# Minibinder substitutions against cytochrome P450 monooxygenase aclL

The target is cytochrome P450 monooxygenase aclL from sordariomyceta.

Target sequence: MSPAEIESNASLLIIAGSETTATFLSGITYNLLRTPAVLKKLTELVRTTFAVESDITVLKVQQLDYFTACIEEGLRTYPPVPIGLQRVTTAEGNTICNKYVPPNTKVSVPQWASYSSPANFLDPDRFVPERWMKNPPAKYANDNRAVLQPFSVGPRNCIGRGLAYAEMRLILARVLHNFDFELQEDSRNWLSEQKSYGLWEKTPLHVKIIPRKL

Starting binder sequence: MKKYKMIFRFEFDGIELYTAFEFDYDEDDGIATFPDKLYLFDNLEDLDEFMREREGDEFLFFSSD

All structures and outcomes here are computed predictions, untested by experiment.

## Round 1: Phe21Leu/Ser64Tyr

Binder Phe21, in strand 2, rests against target Leu25, and Ser64, in the tail, meets target Thr57. Predicted effect on affinity: beneficial. The pair becomes the running best.

Leu21 keeps the Leu25 contact, Tyr64 finds no steady partner, and binder Phe62 gains target Asn178 and Phe179. A smaller hydrophobic side chain seems sufficient at 21, though neither substitution can be credited alone.

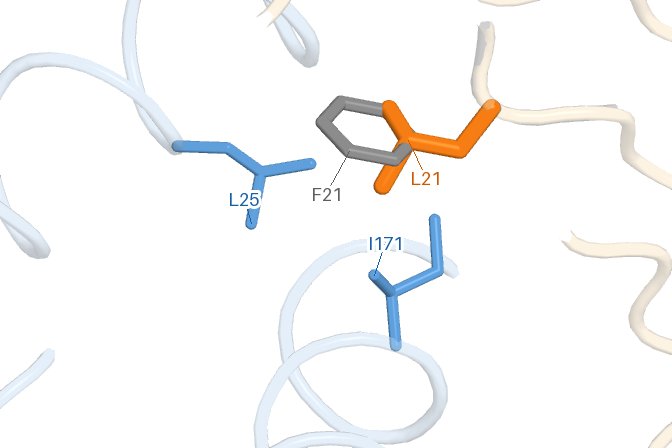
Phe21Leu near target Leu25 and Ile171, with the old side chain gray, the new one orange and target residues blue. Here and below, any dashes link polar atoms that lie close in one sampled model; the description keeps to bonds found in a majority of the models.

## Round 2: Arg9Leu/Leu17Val/Asp29Asn

All three binder residues make only marginal contact: Arg9 with target Leu170 and Arg174, Leu17 with Leu163, and Asp29 with Lys208. According to the structural model, the substitutions greatly decrease binding, and they are dropped.

The replacements also just graze the target, while binder Leu40 gains target Ser18. These contacts do not explain so large a loss.

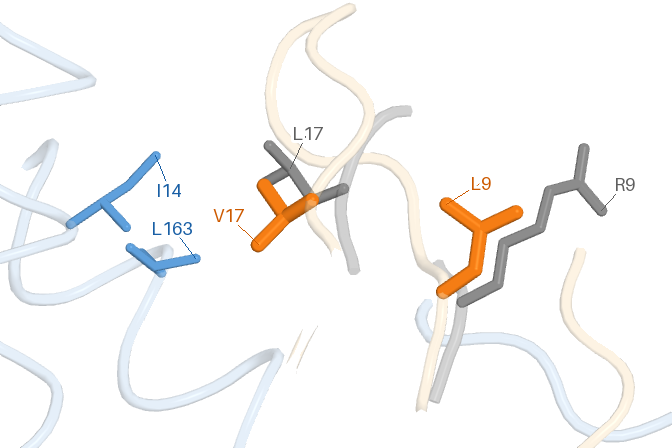
Arg9Leu and Leu17Val, with target Ile14 and Leu163.

## Round 3: Ile31Val

Binder Ile31, in strand 3, lies against target Gln184, His206 and Lys208. On the computed evidence, Ile31Val is a non-event for binding, and the running best stands.

Valine keeps the same partners, although binder Ile15 loses target Ile6. Both side chains are β-branched and suit a strand, so the extra methyl group appears dispensable.

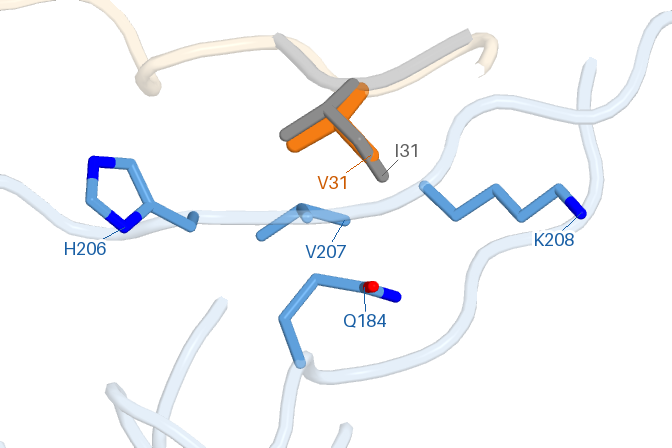
Ile31Val beside target Gln184, His206, Val207 and Lys208.

## Round 4: Thr19Ser/Leu38His

Binder Thr19, in strand 2, touches target Glu167, while Leu38, in strand 4, sits against target Ser18, Thr21 and Ile171. Binding-wise, the variant is predicted to be essentially unchanged, and it is not kept.

Both new residues hydrogen-bond to Glu167. His38 also bonds to the Ser18 backbone and reaches target Ala22, but loses Ile171. The polar gains may just offset the lost hydrophobic contact and the cost of shedding water.

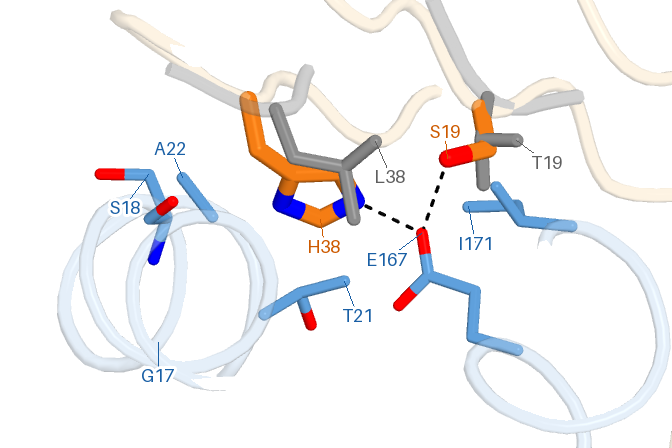
Leu38His and Thr19Ser, with target Ser18, Thr21, Ala22, Glu167 and Ile171.

## Round 5: Ala32Leu/Leu38Phe

Binder Ala32 pairs its backbone with target Val207 and touches Ile209; binder Leu38 still meets Ser18, Thr21 and Ile171. Swap in these larger residues and the modelled binder ends up weaker, so both are discarded.

Leu32 adds no partners, and Phe38 trades Ser18 for Glu167. Binder Leu21 gains target Ile171, but Phe62 loses target Phe179. Extra bulk at either site may shift how the sheet sits.

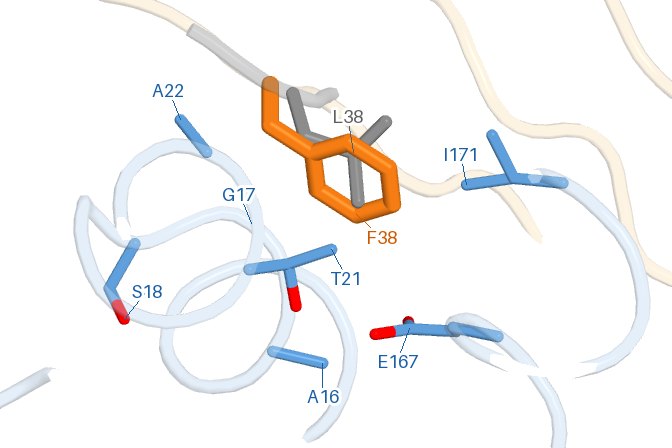
Leu38Phe among target Ser18, Thr21, Glu167 and Ile171.

## Round 6: Thr19Ser/Asp36Asn

Binder Thr19 touches target Glu167, and Asp36, in strand 4, skims target Ala22, Ser26 and Lys202. Expected effect on affinity: beneficial. Both substitutions join the running best.

Ser19 again hydrogen-bonds to Glu167, and Asn36 brushes Ala22, Leu25 and Ser26. Binder Phe23 gains target Ile209, while Ile15 loses target Ile6. The serine bond brought no net gain in round 4, so removing the charge at 36 may contribute, or His38 may have masked a benefit.

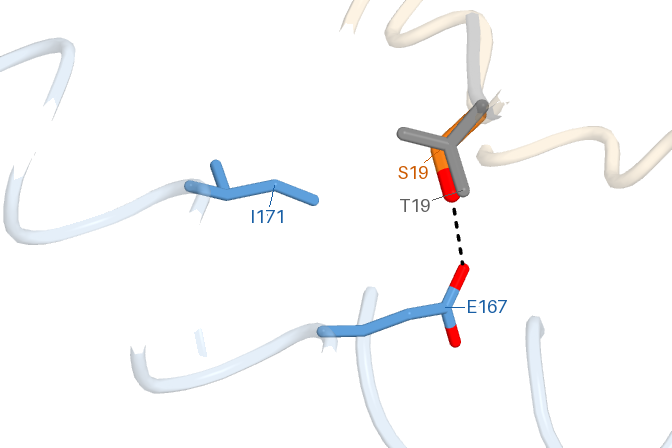
Thr19Ser near target Glu167 and Ile171.

## Round 7: Ala32Gln/Phe62Tyr

Binder Ala32 lies against target Val207 and Ile209, and Phe62, in strand 5, contacts target Glu53, Arg174, Asn178 and Phe179. The model predicts that the pair sharply decreases binding, and it is rejected.

Gln32 keeps alanine's contacts, but Tyr62 loses Arg174 and Phe179. Despite gains by binder Arg9 and Phe34, the neighbors Ile31 and Thr33 lose target Lys208 and His206, and Ser63 loses its bond to Arg174. A long polar side chain beside Ile209 may disturb the paired strands, though it is not tested alone.

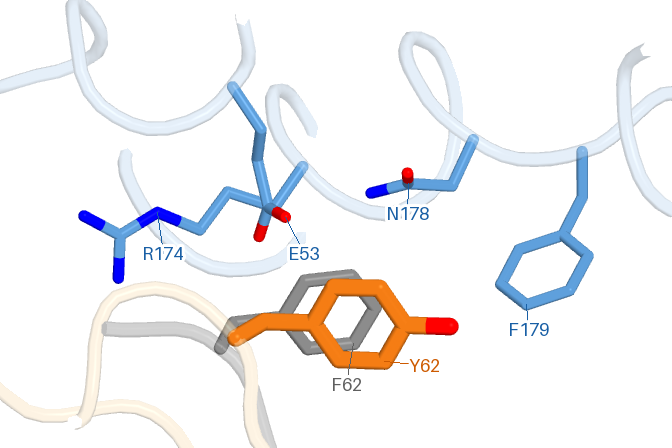
Phe62Tyr with target Glu53, Arg174, Asn178 and Phe179.

## Round 8: Phe34Asn/Tyr64Gln

Binder Phe34, in strand 3, meets target Leu205 through both backbone bonding and side-chain contact; Tyr64 only grazes target Arg174. By prediction, the pair is a loss for binding and is not carried forward.

Asn34 keeps the pairing and adds hydrogen bonds to target Ser26 and the Leu205 backbone. Gln64 skims target Ser54, and binder Phe23 loses target Ile209. The new bonds probably cannot replace an aromatic ring in these greasy surroundings, although Gln64 may share the blame.

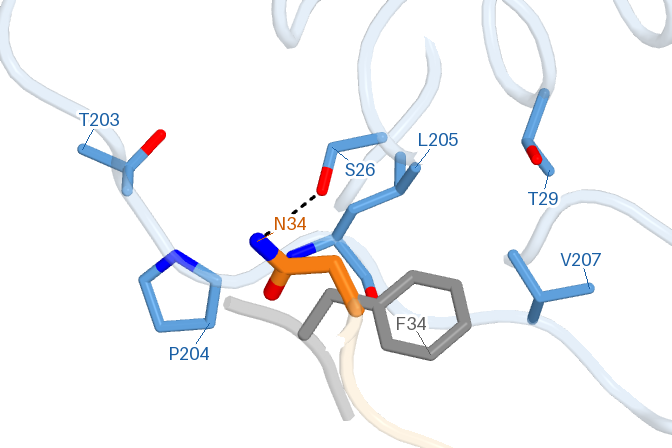
Phe34Asn with target Ser26, Thr29, Pro204, Leu205 and Val207.

## Round 9: Leu21Arg

Binder Leu21 is in light contact with target Leu25 and Ile171. In the model, binding of the Leu21Arg variant is severely impaired, so leucine stays.

Arg21 lies along Leu25 but gains no charged partner. Contacts shift elsewhere, with binder Met6 losing target Phe179 and Ile31 losing His206. Burying an unpaired charge against hydrophobic helix residues is the likely cost.

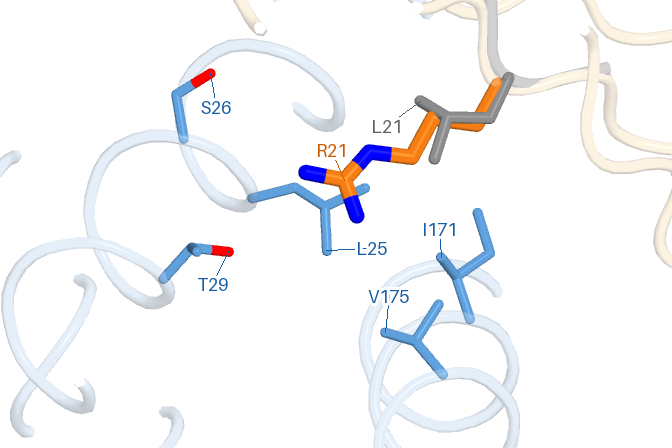
Leu21Arg facing target Leu25, Ser26, Thr29, Ile171 and Val175.

## Round 10: Met6Ile

Binder Met6, in strand 1, reaches target Phe179. With isoleucine swapped in, the design is expected to bind more weakly, and methionine is retained.

The binder's Ile6 has no steady target contact. Binder Phe62 also loses Phe179, and Phe23 loses Ile209. Methionine's long, flexible chain probably reaches a hydrophobic patch that the shorter, branched isoleucine cannot.

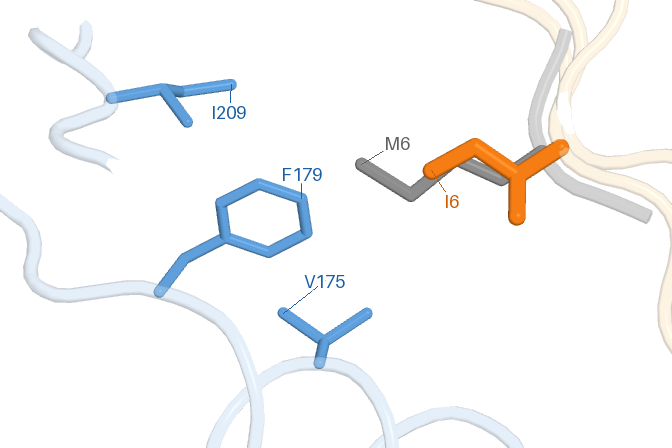
Met6Ile near target Val175, Phe179 and Ile209.

## Round 11: Thr33Ala/Glu58Lys/Ser63Gly

Binder Thr33, in strand 3, touches target His206. Glu58, in strand 5, has no steady partner, and the backbone of Ser63, in the tail, bonds to target Arg174. Computed effect on affinity: beneficial. All three enter the running best.

Ala33 only skims target Pro204, Leu205 and His206, Lys58 remains free, and binder Phe23 loses target Ile209. The Gly63 backbone now bonds to target Glu53. Glycine's flexibility may let the tail settle better, but the three effects cannot be separated.

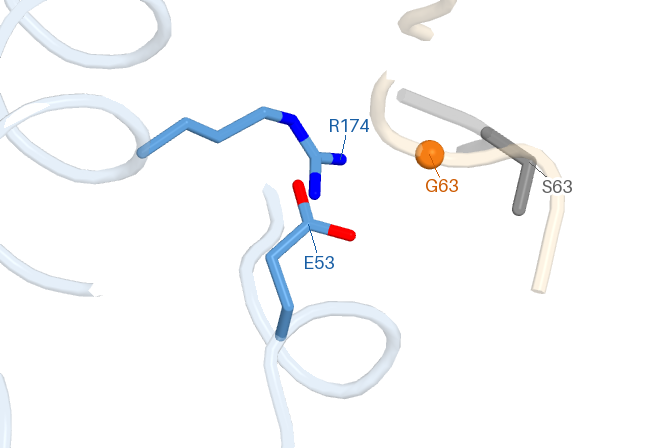
Ser63Gly with target Glu53 and Arg174.

## Round 12: Glu11Gln/Tyr25Ile/Gly30Ala

Binder Glu11 grazes target Val58. Tyr25, in strand 2, covers target Ile209, and Gly30 pairs with that residue's backbone. The structural model has this set greatly decreasing binding, and it is dropped.

Gln11 and Ala30 keep the old contacts, but Ile25 hardly reaches Ile209, which binder Phe23 now touches. Losing the broad ring may matter, as may adding a methyl group where the backbone could need glycine's freedom.

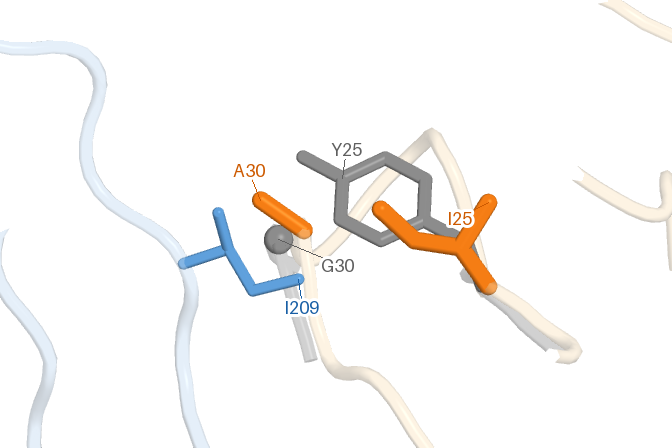
Gly30Ala and Tyr25Ile around target Ile209.

## Round 13: Phe8Tyr/Asp13Pro/Ile31Leu

Binder Phe8, in strand 1, nestles against target Leu170, Ile171, Arg174 and Val175. Asp13, in a loop, has no steady partner, and Ile31 touches target Gln184 and Lys208. The combination is a major predicted loss for binding and is set aside.

Tyr8 retains only Arg174, whereas Pro13 stays free and Leu31 keeps its partners. Binder Ser19 loses its bond to target Glu167, and Phe12 and Tyr25 lose target Gly162 and Ile209. The hydroxyl probably fits this hydrophobic site poorly, though proline could also distort the loop.

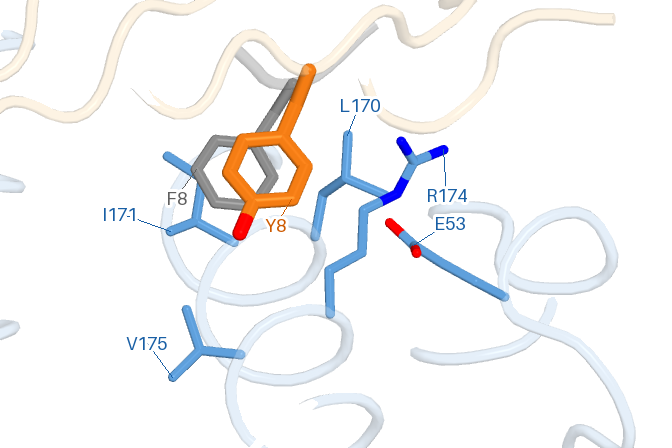
Phe8Tyr with target Leu170, Ile171, Arg174 and Val175.

## Round 14: Phe12Tyr/Phe62Tyr

Binder Phe12, in strand 1, lies on target Gly162, Leu163 and Ala166, and Phe62 on target Glu53, Asn178 and Phe179. Modelled binding of the double tyrosine variant is about unchanged, so the running best stands.

Both rings keep their partners. Binder Phe34 gains target Phe181, while Phe10 loses Leu163 and Glu167. Both sites seem to have room for a hydroxyl, which points toward Ala32Gln as the main problem in round 7.

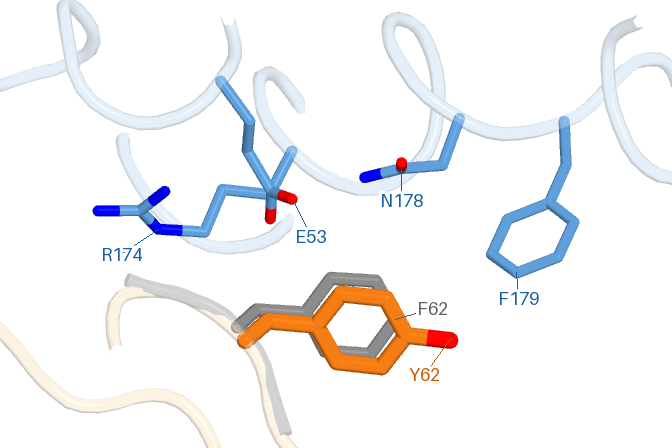
Phe62Tyr beside target Glu53, Arg174, Asn178 and Phe179.

## Round 15: Phe8Leu/Phe10Tyr

Binder Phe8 contacts target Leu170, Ile171, Arg174 and Val175, and Phe10 meets Leu163, Glu167 and Leu170 on the same helix. Swap in this pair and the prediction is a much weaker binder; neither is kept.

Leu8 loses Val175, Tyr10 holds only Leu170, and binder Met6 moves from target Phe179 to Val175. Together with round 13, this suggests that the helix face prefers large, wholly nonpolar rings.

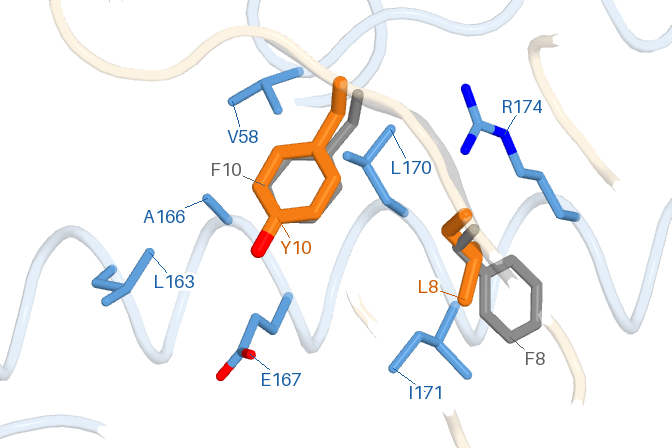
Phe8Leu and Phe10Tyr along target Leu163, Glu167, Leu170, Ile171 and Arg174.

## Round 16: Leu21Pro/Leu40Ser

Binder Leu21 touches target Leu25, and Leu40, in strand 4, touches target Ile14 and Leu163. Predicted effect on affinity: strongly detrimental. Both leucines stay.

Pro21 has no steady contact, Ser40 exchanges its hydrophobic partners for a bond to target Glu167, and binder Leu38 loses target Ile171. Proline lacks a backbone NH and probably disrupts strand 2, while serine leaves nonpolar surface uncovered.

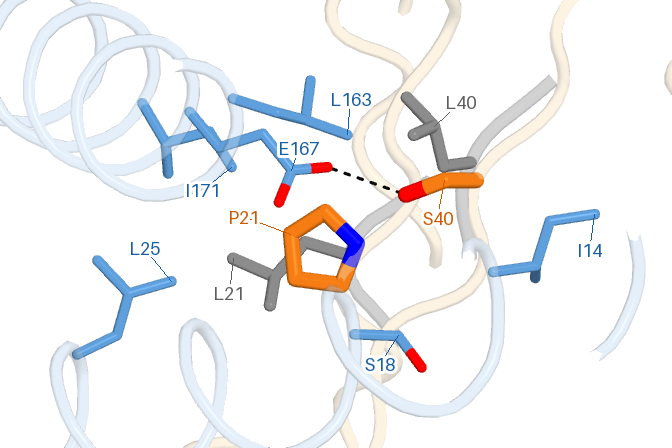
Leu40Ser and Leu21Pro, with target Ile14, Leu25, Leu163, Glu167 and Ile171.

## Round 17: Ala32Tyr/Phe62Arg

Binder Ala32 pairs with target Val207 and touches Ile209, while Phe62 contacts target Glu53, Asn178 and Phe179. According to the model, the substitutions decrease binding, and they are discarded.

Arg62 finds no steady partner, and binder Phe61 takes over Glu53 and Phe179. Tyr32 keeps alanine's contacts, but binder Tyr25 and Gly30 lose Ile209, and Gly63 loses its bond to Glu53. Crowding at 32 and the missing ring at 62 are both plausible causes.

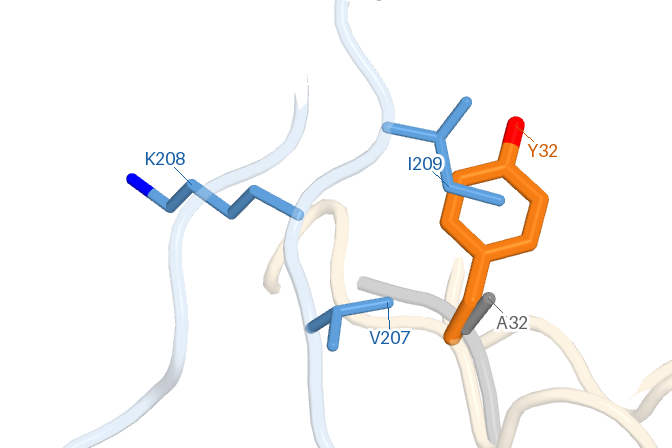
Ala32Tyr against target Val207, Lys208 and Ile209.

## Round 18: Pro35Tyr

Binder Pro35, in the loop after strand 3, touches target Ser26 and bonds to it through the backbone. As modelled, Pro35Tyr is a gain for binding and becomes the running best.

Tyr35 keeps that bond, adds a backbone bond to target Lys202 and rests against Leu25. Binder Phe34 gains target Phe181 and Met6 shifts from Phe179 to Val175, while Phe8 and Phe10 lose Val175 and Glu167. The benefit probably comes from the ring covering Leu25 and from a freer backbone with an available NH.

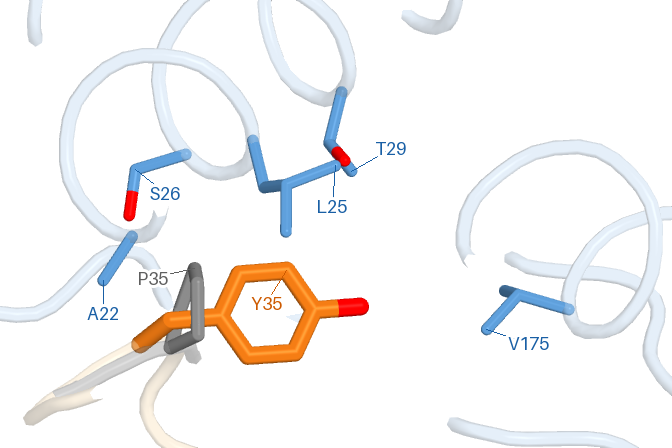
Pro35Tyr near target Ala22, Leu25, Ser26, Thr29 and Val175.

## Final design

The overall best carries Thr19Ser/Phe21Leu/Thr33Ala/Pro35Tyr/Asp36Asn/Glu58Lys/Ser63Gly/Ser64Tyr. It is predicted to bind far better than the starting design, with a confidently modelled interface.

Final binder sequence: MKKYKMIFRFEFDGIELYSALEFDYDEDDGIAAFYNKLYLFDNLEDLDEFMREREGDKFLFFGYD

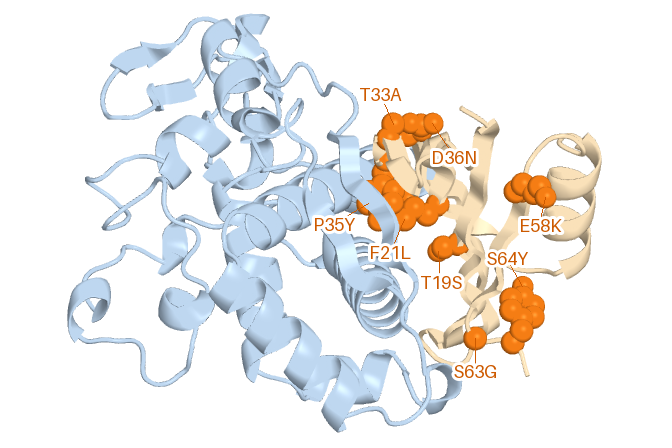
The final complex, with the target pale blue, the binder pale orange and side chains that differ from the start as orange spheres.

## What this target wants

The predictions favor a binder sheet that pairs with one target strand and lays hydrophobic side chains across the adjoining helices. Binder Gly30, Ala32 and Phe34 make the backbone bonds to target Ile209, Val207 and Leu205. Small residues are favored at 30 and 32, with aromatic rings at 25 and 34, while 31 accepts isoleucine or valine.

Against the target helix from Gly162 to Val175, the model favors methionine at binder position 6, phenylalanine at 8 and 10, and either phenylalanine or tyrosine at 12. Binder Leu21 and Tyr35 cover target Leu25, with Leu38 and Leu40 extending the nonpolar face. Position 62 suits a ring near target Phe179. The binder's polar links include Ser19 to Glu167 and the Gly63 backbone to Glu53.

The predictions argue against a charge at 21, branching at 6, bulk at 32 and proline within strand 2. They also give no reason to trade hydrophobic contact for hydrogen bonds at 34, 38 or 40. Apart from those at 6, 21, 31 and 35, these preferences rest on grouped substitutions and are less certain.